# Mutating a helical minibinder against shikimate kinase

Target, shikimate kinase from Bacteroidales: METSPNNSKVDTIISSIIQPALIAKNCTRIFLVGFMGTGKTTFGKKLSQKIHFSFIDTDLYIENNFHKTINEIFAEKGEEGFRTIETKILAEIAEIENVVIATGGGTPCFNNNMALMNSKGLTIYLETPTPDIAQRLITGKTKRPLLKDKTSEEIVEFIEEILPKRSTYYKKADLTINVVEN

Starting minibinder, 71 residues: MRKYTRSDALELLADYAEFWDKQRERIEEEGRNDRTLSPEERERKVAERIAALNELTVRAHDENVRKLFSQ

Co-folded model of the target and the binder:
Amino acid sequence: METSPNNSKVDTIISSIIQPALIAKNCTRIFLVGFMGTGKTTFGKKLSQKIHFSFIDTDLYIENNFHKTINEIFAEKGEEGFRTIETKILAEIAEIENVVIATGGGTPCFNNNMALMNSKGLTIYLETPTPDIAQRLITGKTKRPLLKDKTSEEIVEFIEEILPKRSTYYKKADLTINVVEN
Amino acid sequence: MRKYTRSDALELLADYAEFWDKQRERIEEEGRNDRTLSPEERERKVAERIAALNELTVRAHDENVRKLFSQ
């Protein structure tokens, strides 16, 4: 018994599902897609450490390149301008080798970005049931300013309004896995 | 058309909430790693940066939602 039950479960997913799929696709890039609150960054960091890949979060990569927050970029260029930048940066990141890339929840839904990612690496949809997403959005040390006044039921409604459309893009990923751990 | 516009506003809400999560995490990580400050000063600085992030996030979100309804 060399790992905790949660670590053992993640380790099993990596060794039994992800690494074989990476080998079969013969690629050196893994893209994580999924709705907010599904643990893309947390899982991506664990995955990259286990397989000895580097880790990139696309939104933070954009901020570092522009020396501006995403909020500032949206204010200056609007959503269309941001999505144009996002696609250009994604194409740039898609040439890096041995990398796990966590994308924003909206990233797959614009500019054929999902097709780009599928052509450049192994794509993984982190699927989390709506109640679990809602619980993760409600809980936390620091309250989310845009969600703080919503009830649990209103947060579920918010997710159910958006996720079905977004999931048509996420489900184009090579793999769909549930990696939410307690 | 009203449902279309509402759906677009909810898409912006989702994006800005996720951007906030990533920025909050970065602020907290940088605070934990700032060895030039006492623990009390680190906590205060992190709280100040999060307060500024909250204000910026709400304002940027509200401005872009307003643009949707003016189009």
């Amino acid at each position: 018994m060399e790992t905790s039950p949660n670590n053992s479960k993640v380790d099993t997913i990596i060794s039994s599902i992800i690494q074989p799929a990476l080998i079969a696709k013969n690629c050196t890039r893994i893209f994580l897609v999924g709705f907010m609150g599904t643990g893309k960054t947390t899982f991506g960091k664990k995955l990259s450490q286990k397989i000895h890949f580097s880790f990139i979060d696309t939104d933070l990569y954009i901020e570092n390149n522009f020396h501006k927050t995403i909020n500032e970029i949206f204010a200056e260029k609007g959503e269309e301008g941001f999505r144009t930048i996002e696609t250009k940066i994604l194409a740039e990141i898609a040439e890096i080798e041995n990398v796990v890339i966590a994308t924003g929840g909206g990233t797959p839904c614009f500019n054929n970005n999902m097709a780009l990612m599928n052509s450049k690496g192994l794509t993984i949809y982190l699927e989390t049931p709506t109640p679990d997403i809602a619980q993760r959005l409600i809980t936390g040390k620091t309250k989310r300013p845009l969600l703080k006044d919503k009830t649990s039921e209103e947060i579920v409604e918010f997710i159910e309004e958006i996720l079905p459309k977004r999931s048509t893009y996420y489900k184009k990923a090579d793999l769909t896995i549930n990696v939410v751990e307690n | 058309m009203r449902k279309y516009t509402r759906s677009d506003a909810l898409e912006l809400l989702a994006d800005y909430a996720e951007f906030w999560d990533k920025q909050r995490e970065r602020i907290e990580e940088e605070g934990r790693n700032d060895r030039t400050l006492s623990p009390e000063e680190r906590e205060r600085k992190v709280a100040e940066r999060i307060a500024a992030l909250n204000e910026l996030t709400v304002r940027a979100h509200d401005e872009n939602v307003r643009k949707l309804f003016s189009q």

The site on the target included a loop from K143 to L147, a helix bearing F158 and R166, a charged region around K40 and D59, and a patch around N71 and F74. The binder's first helix lay across these, with its second helix alongside. All structures and outcomes here came from computational prediction, and real binding may differ.

Each candidate was made from, and compared with, the template: the best design up to that point.

## Helix 1 along the site

Binding with R6F and L13P was predicted to worsen sharply. Binder R6 had formed a salt bridge with target E161, and L13 had rested against target L146, L147 and F158. The binder now shifted pose, with F6 finding no steady partner and P13 meeting target T12. Proline disrupts helices and is a plausible cause, but the mutations were not separated.

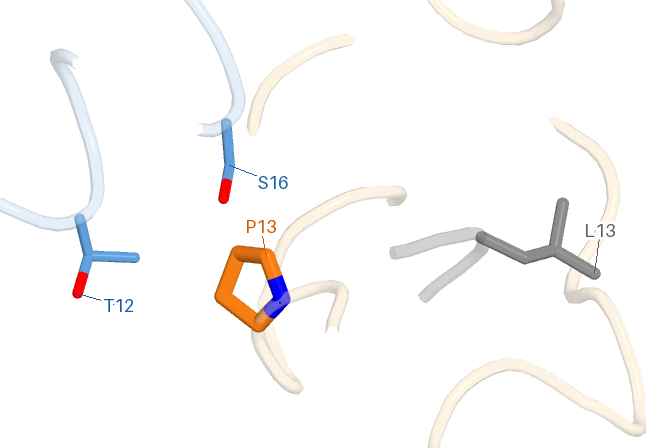
L13P near target T12 and S16, with the template superimposed on the candidate, the old side chain gray, the new one orange and target residues blue. Dashes in these pictures mark polar contacts in a single prediction; the text follows the consensus of the predictions, so the two can differ.

My prediction is that E18G weakened binding. Binder E18 had lain against target M36 and G104, paired with K40 and hydrogen-bonded to the backbone of G105. Glycine only grazed M36. A lysine beside a glycine-rich loop makes a natural home for a carboxylate, which probably explains the loss.

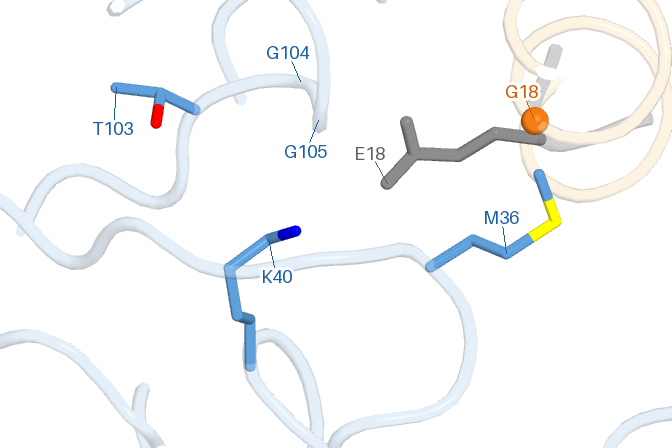
E18G beside target M36, K40, G104 and G105.

L10G gave a worse binder in the model. Binder L10 had covered target F158, E161 and I162, whereas glycine hardly reached F158 and I162. Binder Q23 also lost its hydrogen bond to target E63. This largely hydrophobic patch seemed to need a substantial side chain, and glycine may also have loosened the helix.

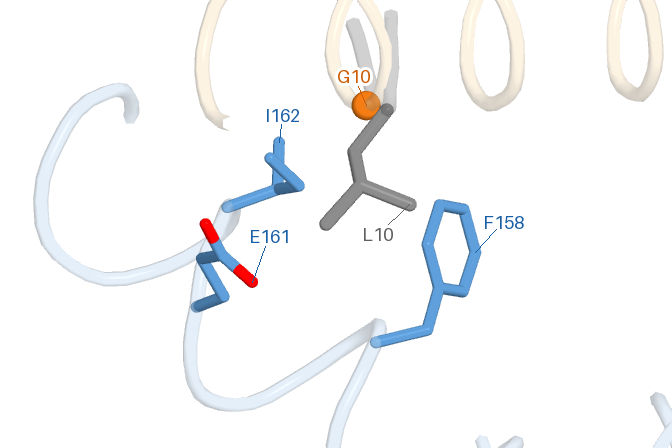
L10G facing target F158, E161 and I162.

For R26A, predicted affinity was essentially unaltered. Binder R26 had touched target L60 and formed a salt bridge with E63, and alanine kept no steady contact. Salt bridges exposed to water often contribute little, which may have been the case here. The template retained arginine.

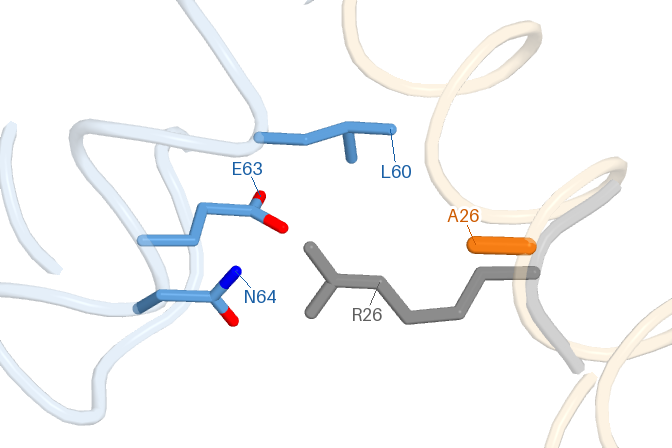
R26A near target L60, E63 and N64.

Binding with L13I and D15E was expected to worsen. Binder I13 kept target F158 but lost L146 and L147, while E15 preserved the aspartate's salt bridges to target R83 and R166. New contacts from binder L12 to target F74 and binder Q23 to target N71 did not compensate. Isoleucine's branch near the backbone may have fitted poorly, although the longer acid could also have been responsible.

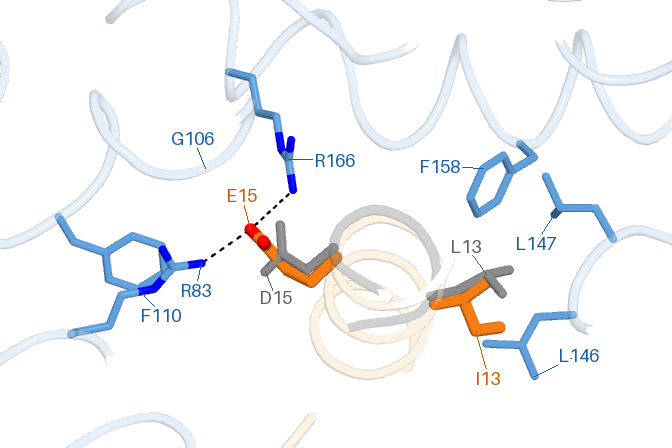
L13I and D15E among target L146, L147, F158, R83 and R166.

My forecast is that L10Y with E11S strengthened binding, and this candidate became the template. Binder Y10 kept target F158 and E161 but gave up I162. S11 replaced the glutamate's I162 contact and R166 salt bridge with hydrogen bonds to target R166, including one through its own backbone. Nearby, binder R6 gained a salt bridge with target E157, and binder S7 met target E161. A broad ring beside a small polar residue may have seated this end of the helix better, but neither mutation could be credited alone.

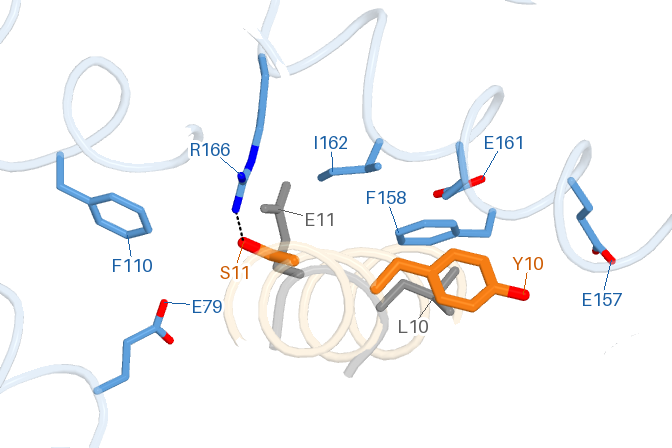
L10Y and E11S near target F158, E161, I162 and R166.

## The flanks of the site and helix 2

W20Y brought no real change in predicted binding and was not kept. Binder W20 had lain along target K143, R144 and P145. Tyrosine stayed against R144 and P145 and hydrogen-bonded to the K143 backbone, as binder R24 now did too. Either aromatic ring apparently served this loop.

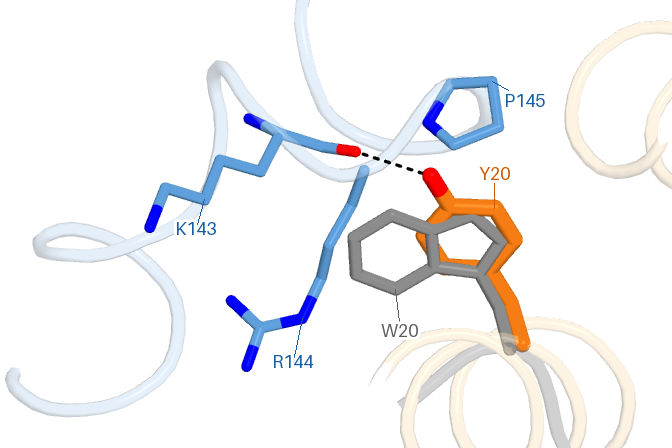
W20Y against target K143, R144 and P145.

With L56I, computed affinity stayed in the same class, so the template stood. Leucine on binder helix 2 had leaned on target N71 and E72, which isoleucine only brushed. A hydrophobic side chain probably gained little from these polar neighbours to begin with.

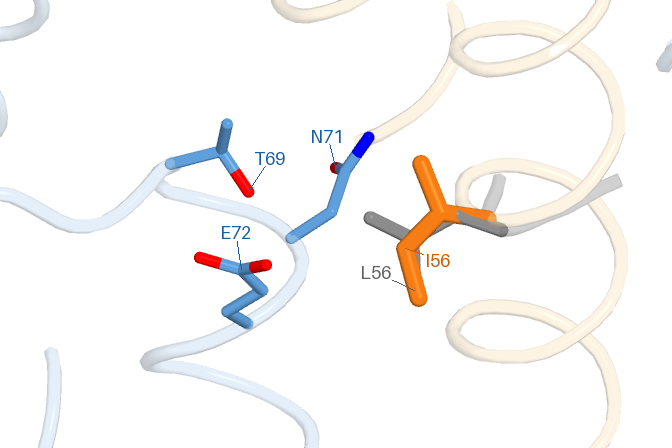
L56I near target T69, N71 and E72.

Binding with K67Q was predicted to decline. Binder K67 had only skimmed target A75, and glutamine had no steady partner. Far away, binder R26 lost touch with target L60. These small contact changes did not explain the result.

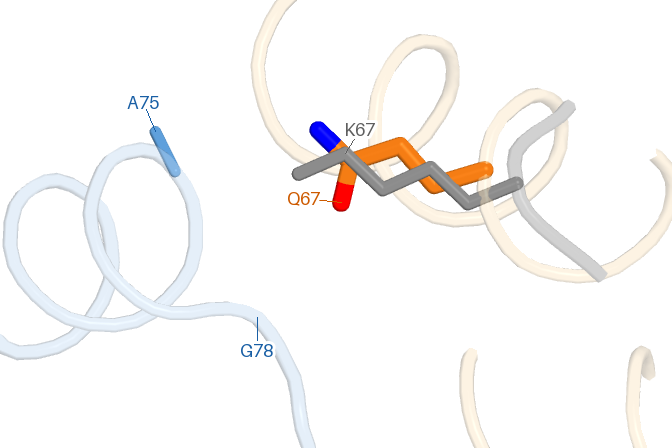
K67Q near target A75 and G78.

My expectation is that F19L with V58I left binding about unchanged, and neither was carried forward. Binder F19 had been surrounded by target D59, I70, F74 and F82, but leucine reached only I70. Binder I58 touched target P145 just as valine had. Binder Q23 gained a hydrogen bond to target N71, which might have offset some of the loss, but the contacts did not clearly explain this tolerance.

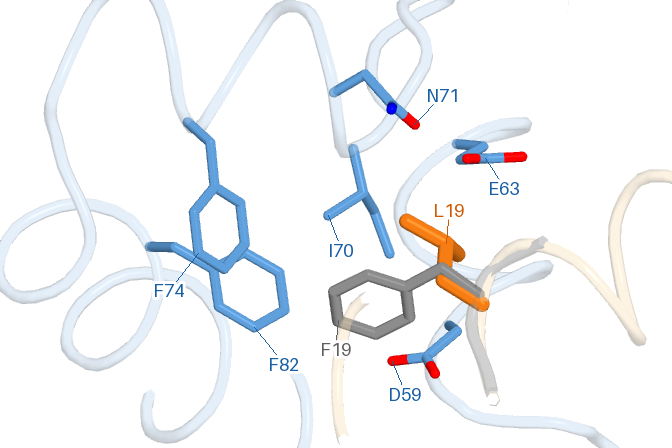
F19L among target D59, I70, F74 and F82.

## The middle of helix 1

Y16F gave a better predicted binder and became the template. Binder Y16 had contacted target N71 and F74, while phenylalanine kept only F74. Binder Q23 now hydrogen-bonded to N71 and lay against target E63. Removing the hydroxyl may have spared an unpaired polar group from burial and left N71 more accessible. The gain came even though binder E18 now sat near the like charge of target D59.

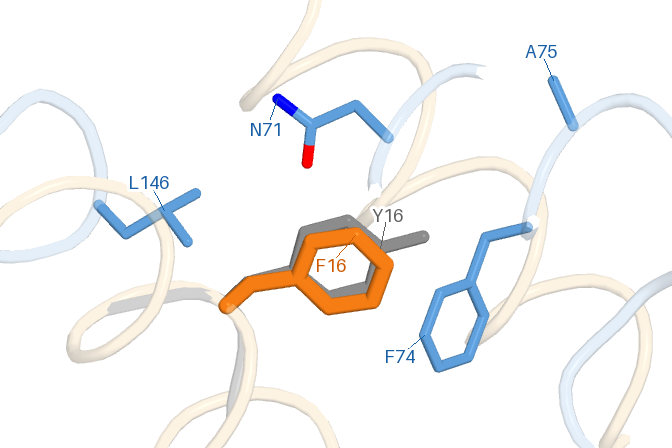
Y16F beside target N71, F74, A75 and L146.

For D15Q, modelled affinity was severely compromised. Binder D15 had formed salt bridges with target R83 and R166, despite the nearby negative charge of target E79. Neutral glutamine held no steady contact, and the binder adopted a different pose. The charge probably helped to fix helix 1 in place, consistent with the earlier D15E candidate preserving those bridges.

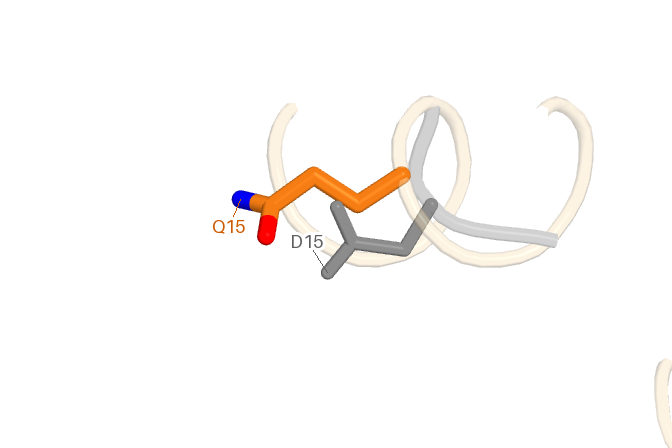
D15Q with the template superimposed on the candidate and no target residue close enough to be drawn.

## Helix 2 and the ends of the helix 1 contact strip

Binding with S11A and T57Q was computed to worsen. Binder A11 touched target I162 but lacked serine's hydrogen bonds to R166. Binder Q57 stayed against target P145 and L146 but lost threonine's hydrogen bond to N71. Binder R6 also lost target E157, and binder L13 lost target L146, although binder Y4 gained target E79. Each mutation removed a bonding hydroxyl, so either or both could have caused the decline.

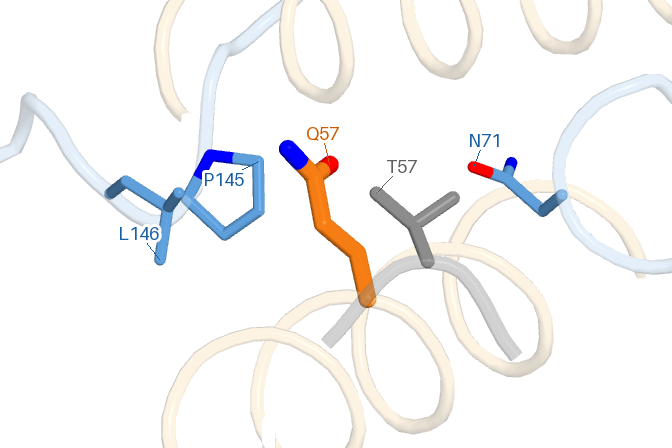
T57Q near target N71, P145 and L146.

My prediction is that H61Y left binding much as it was, and it was not adopted. Histidine and tyrosine at this helix 2 position both rested on target L146. The larger ring found no additional partner, so its extra surface presumably added little.

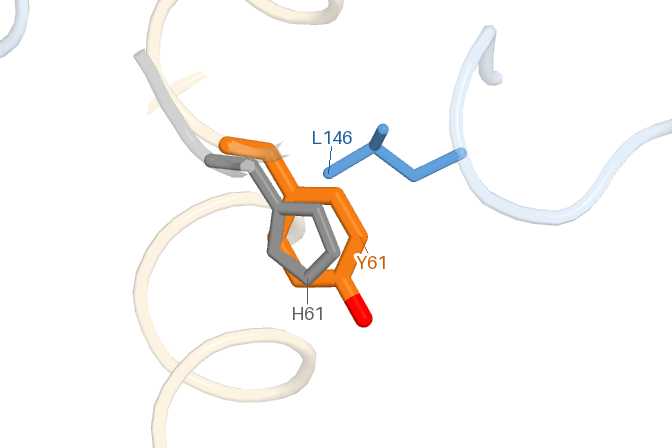
H61Y beside target L146.

R26E made no appreciable difference to predicted binding, and the template stayed. Binder R26 had contacted target L60, paired with E63 and hydrogen-bonded to target N64. Glutamate kept only L60. Since both charge reversal and the earlier alanine were tolerated, this position probably contributed little.

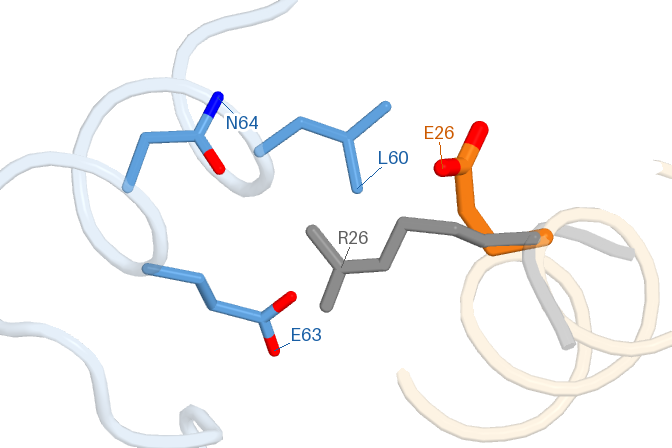
R26E near target L60, E63 and N64.

With Y10R and V58L, expected affinity fell into a far lower class. Binder R10 kept the tyrosine's contacts with target F158 and E161, added I162 and formed a salt bridge with E161, but it also approached the positive target K150. Binder L58 added target L146 to valine's P145 contact, while binder Q23 lost its bond to target N71. Repulsion and a charge over hydrophobic surface may have outweighed the new contacts, though V58L could not be excluded as a cause.

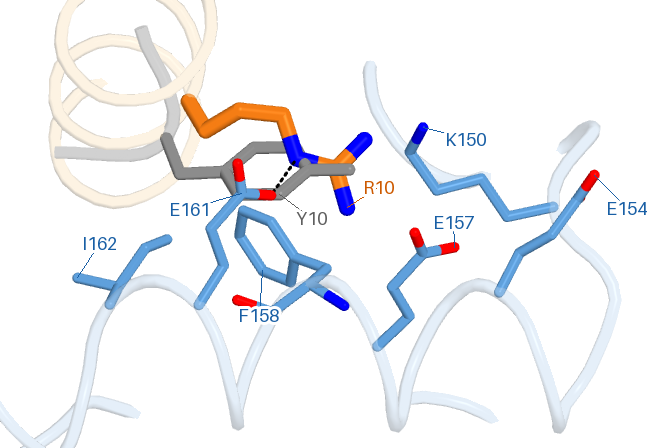
Y10R among target K150, F158, E161 and I162.

Binding with Y10W and N64L was predicted to hold, and neither was retained. Binder W10 spread beyond target F158 and E161 to E157 and I162. Binder L64 settled against target F74, where asparagine had only brushed F74, G78 and E79. Binder S7, meanwhile, no longer lay against target K165. A larger ring seemed to be tolerated at position 10, but the wider coverage brought no net gain.

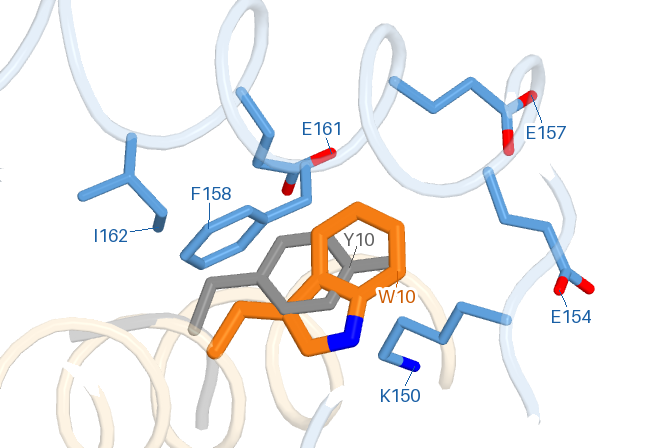
Y10W among target E157, F158, E161 and I162.

## The whole interface

The best design carried L10Y, E11S and Y16F. It was predicted to bind far better than the starting minibinder, with a confidently modelled interface.

Final sequence: MRKYTRSDAYSLLADFAEFWDKQRERIEEEGRNDRTLSPEERERKVAERIAALNELTVRAHDENVRKLFSQ

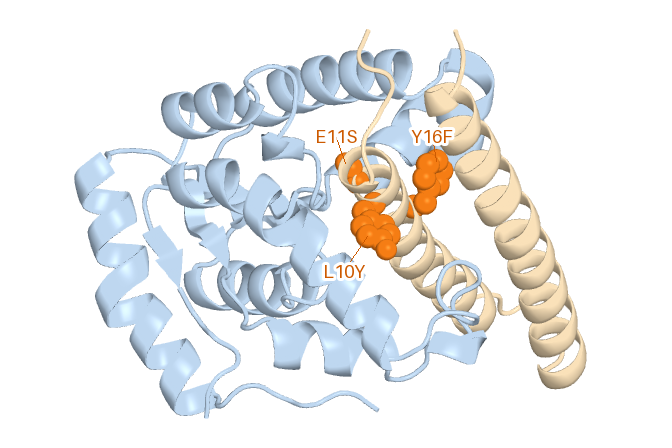
The final complex, with the target pale blue, the binder pale orange and the side chains that differ from the start as orange spheres.

For this target, the predictions favored a binder whose first helix presented acids at position 15, facing target R83 and R166, and at position 18, facing target K40 and the G105 backbone. They favored a bulky, uncharged side chain at position 10 over target F158, with tyrosine beside a hydrogen-bonding serine at 11 the best pairing found. Phenylalanine was preferred to tyrosine at 16, against target F74. On weaker evidence from paired mutations, leucine suited position 13, against target L146, L147 and F158, and threonine suited 57, bonding to target N71.

The predictions disfavored removing either acid's charge, placing glycine at 10 and, for unclear reasons, placing glutamine at 67. Proline at 13 and arginine at 10 each appeared in a candidate that fared far worse, so both looked best avoided. Binder positions 20, 26, 56 and 61 accepted the mutations tried without any predicted benefit.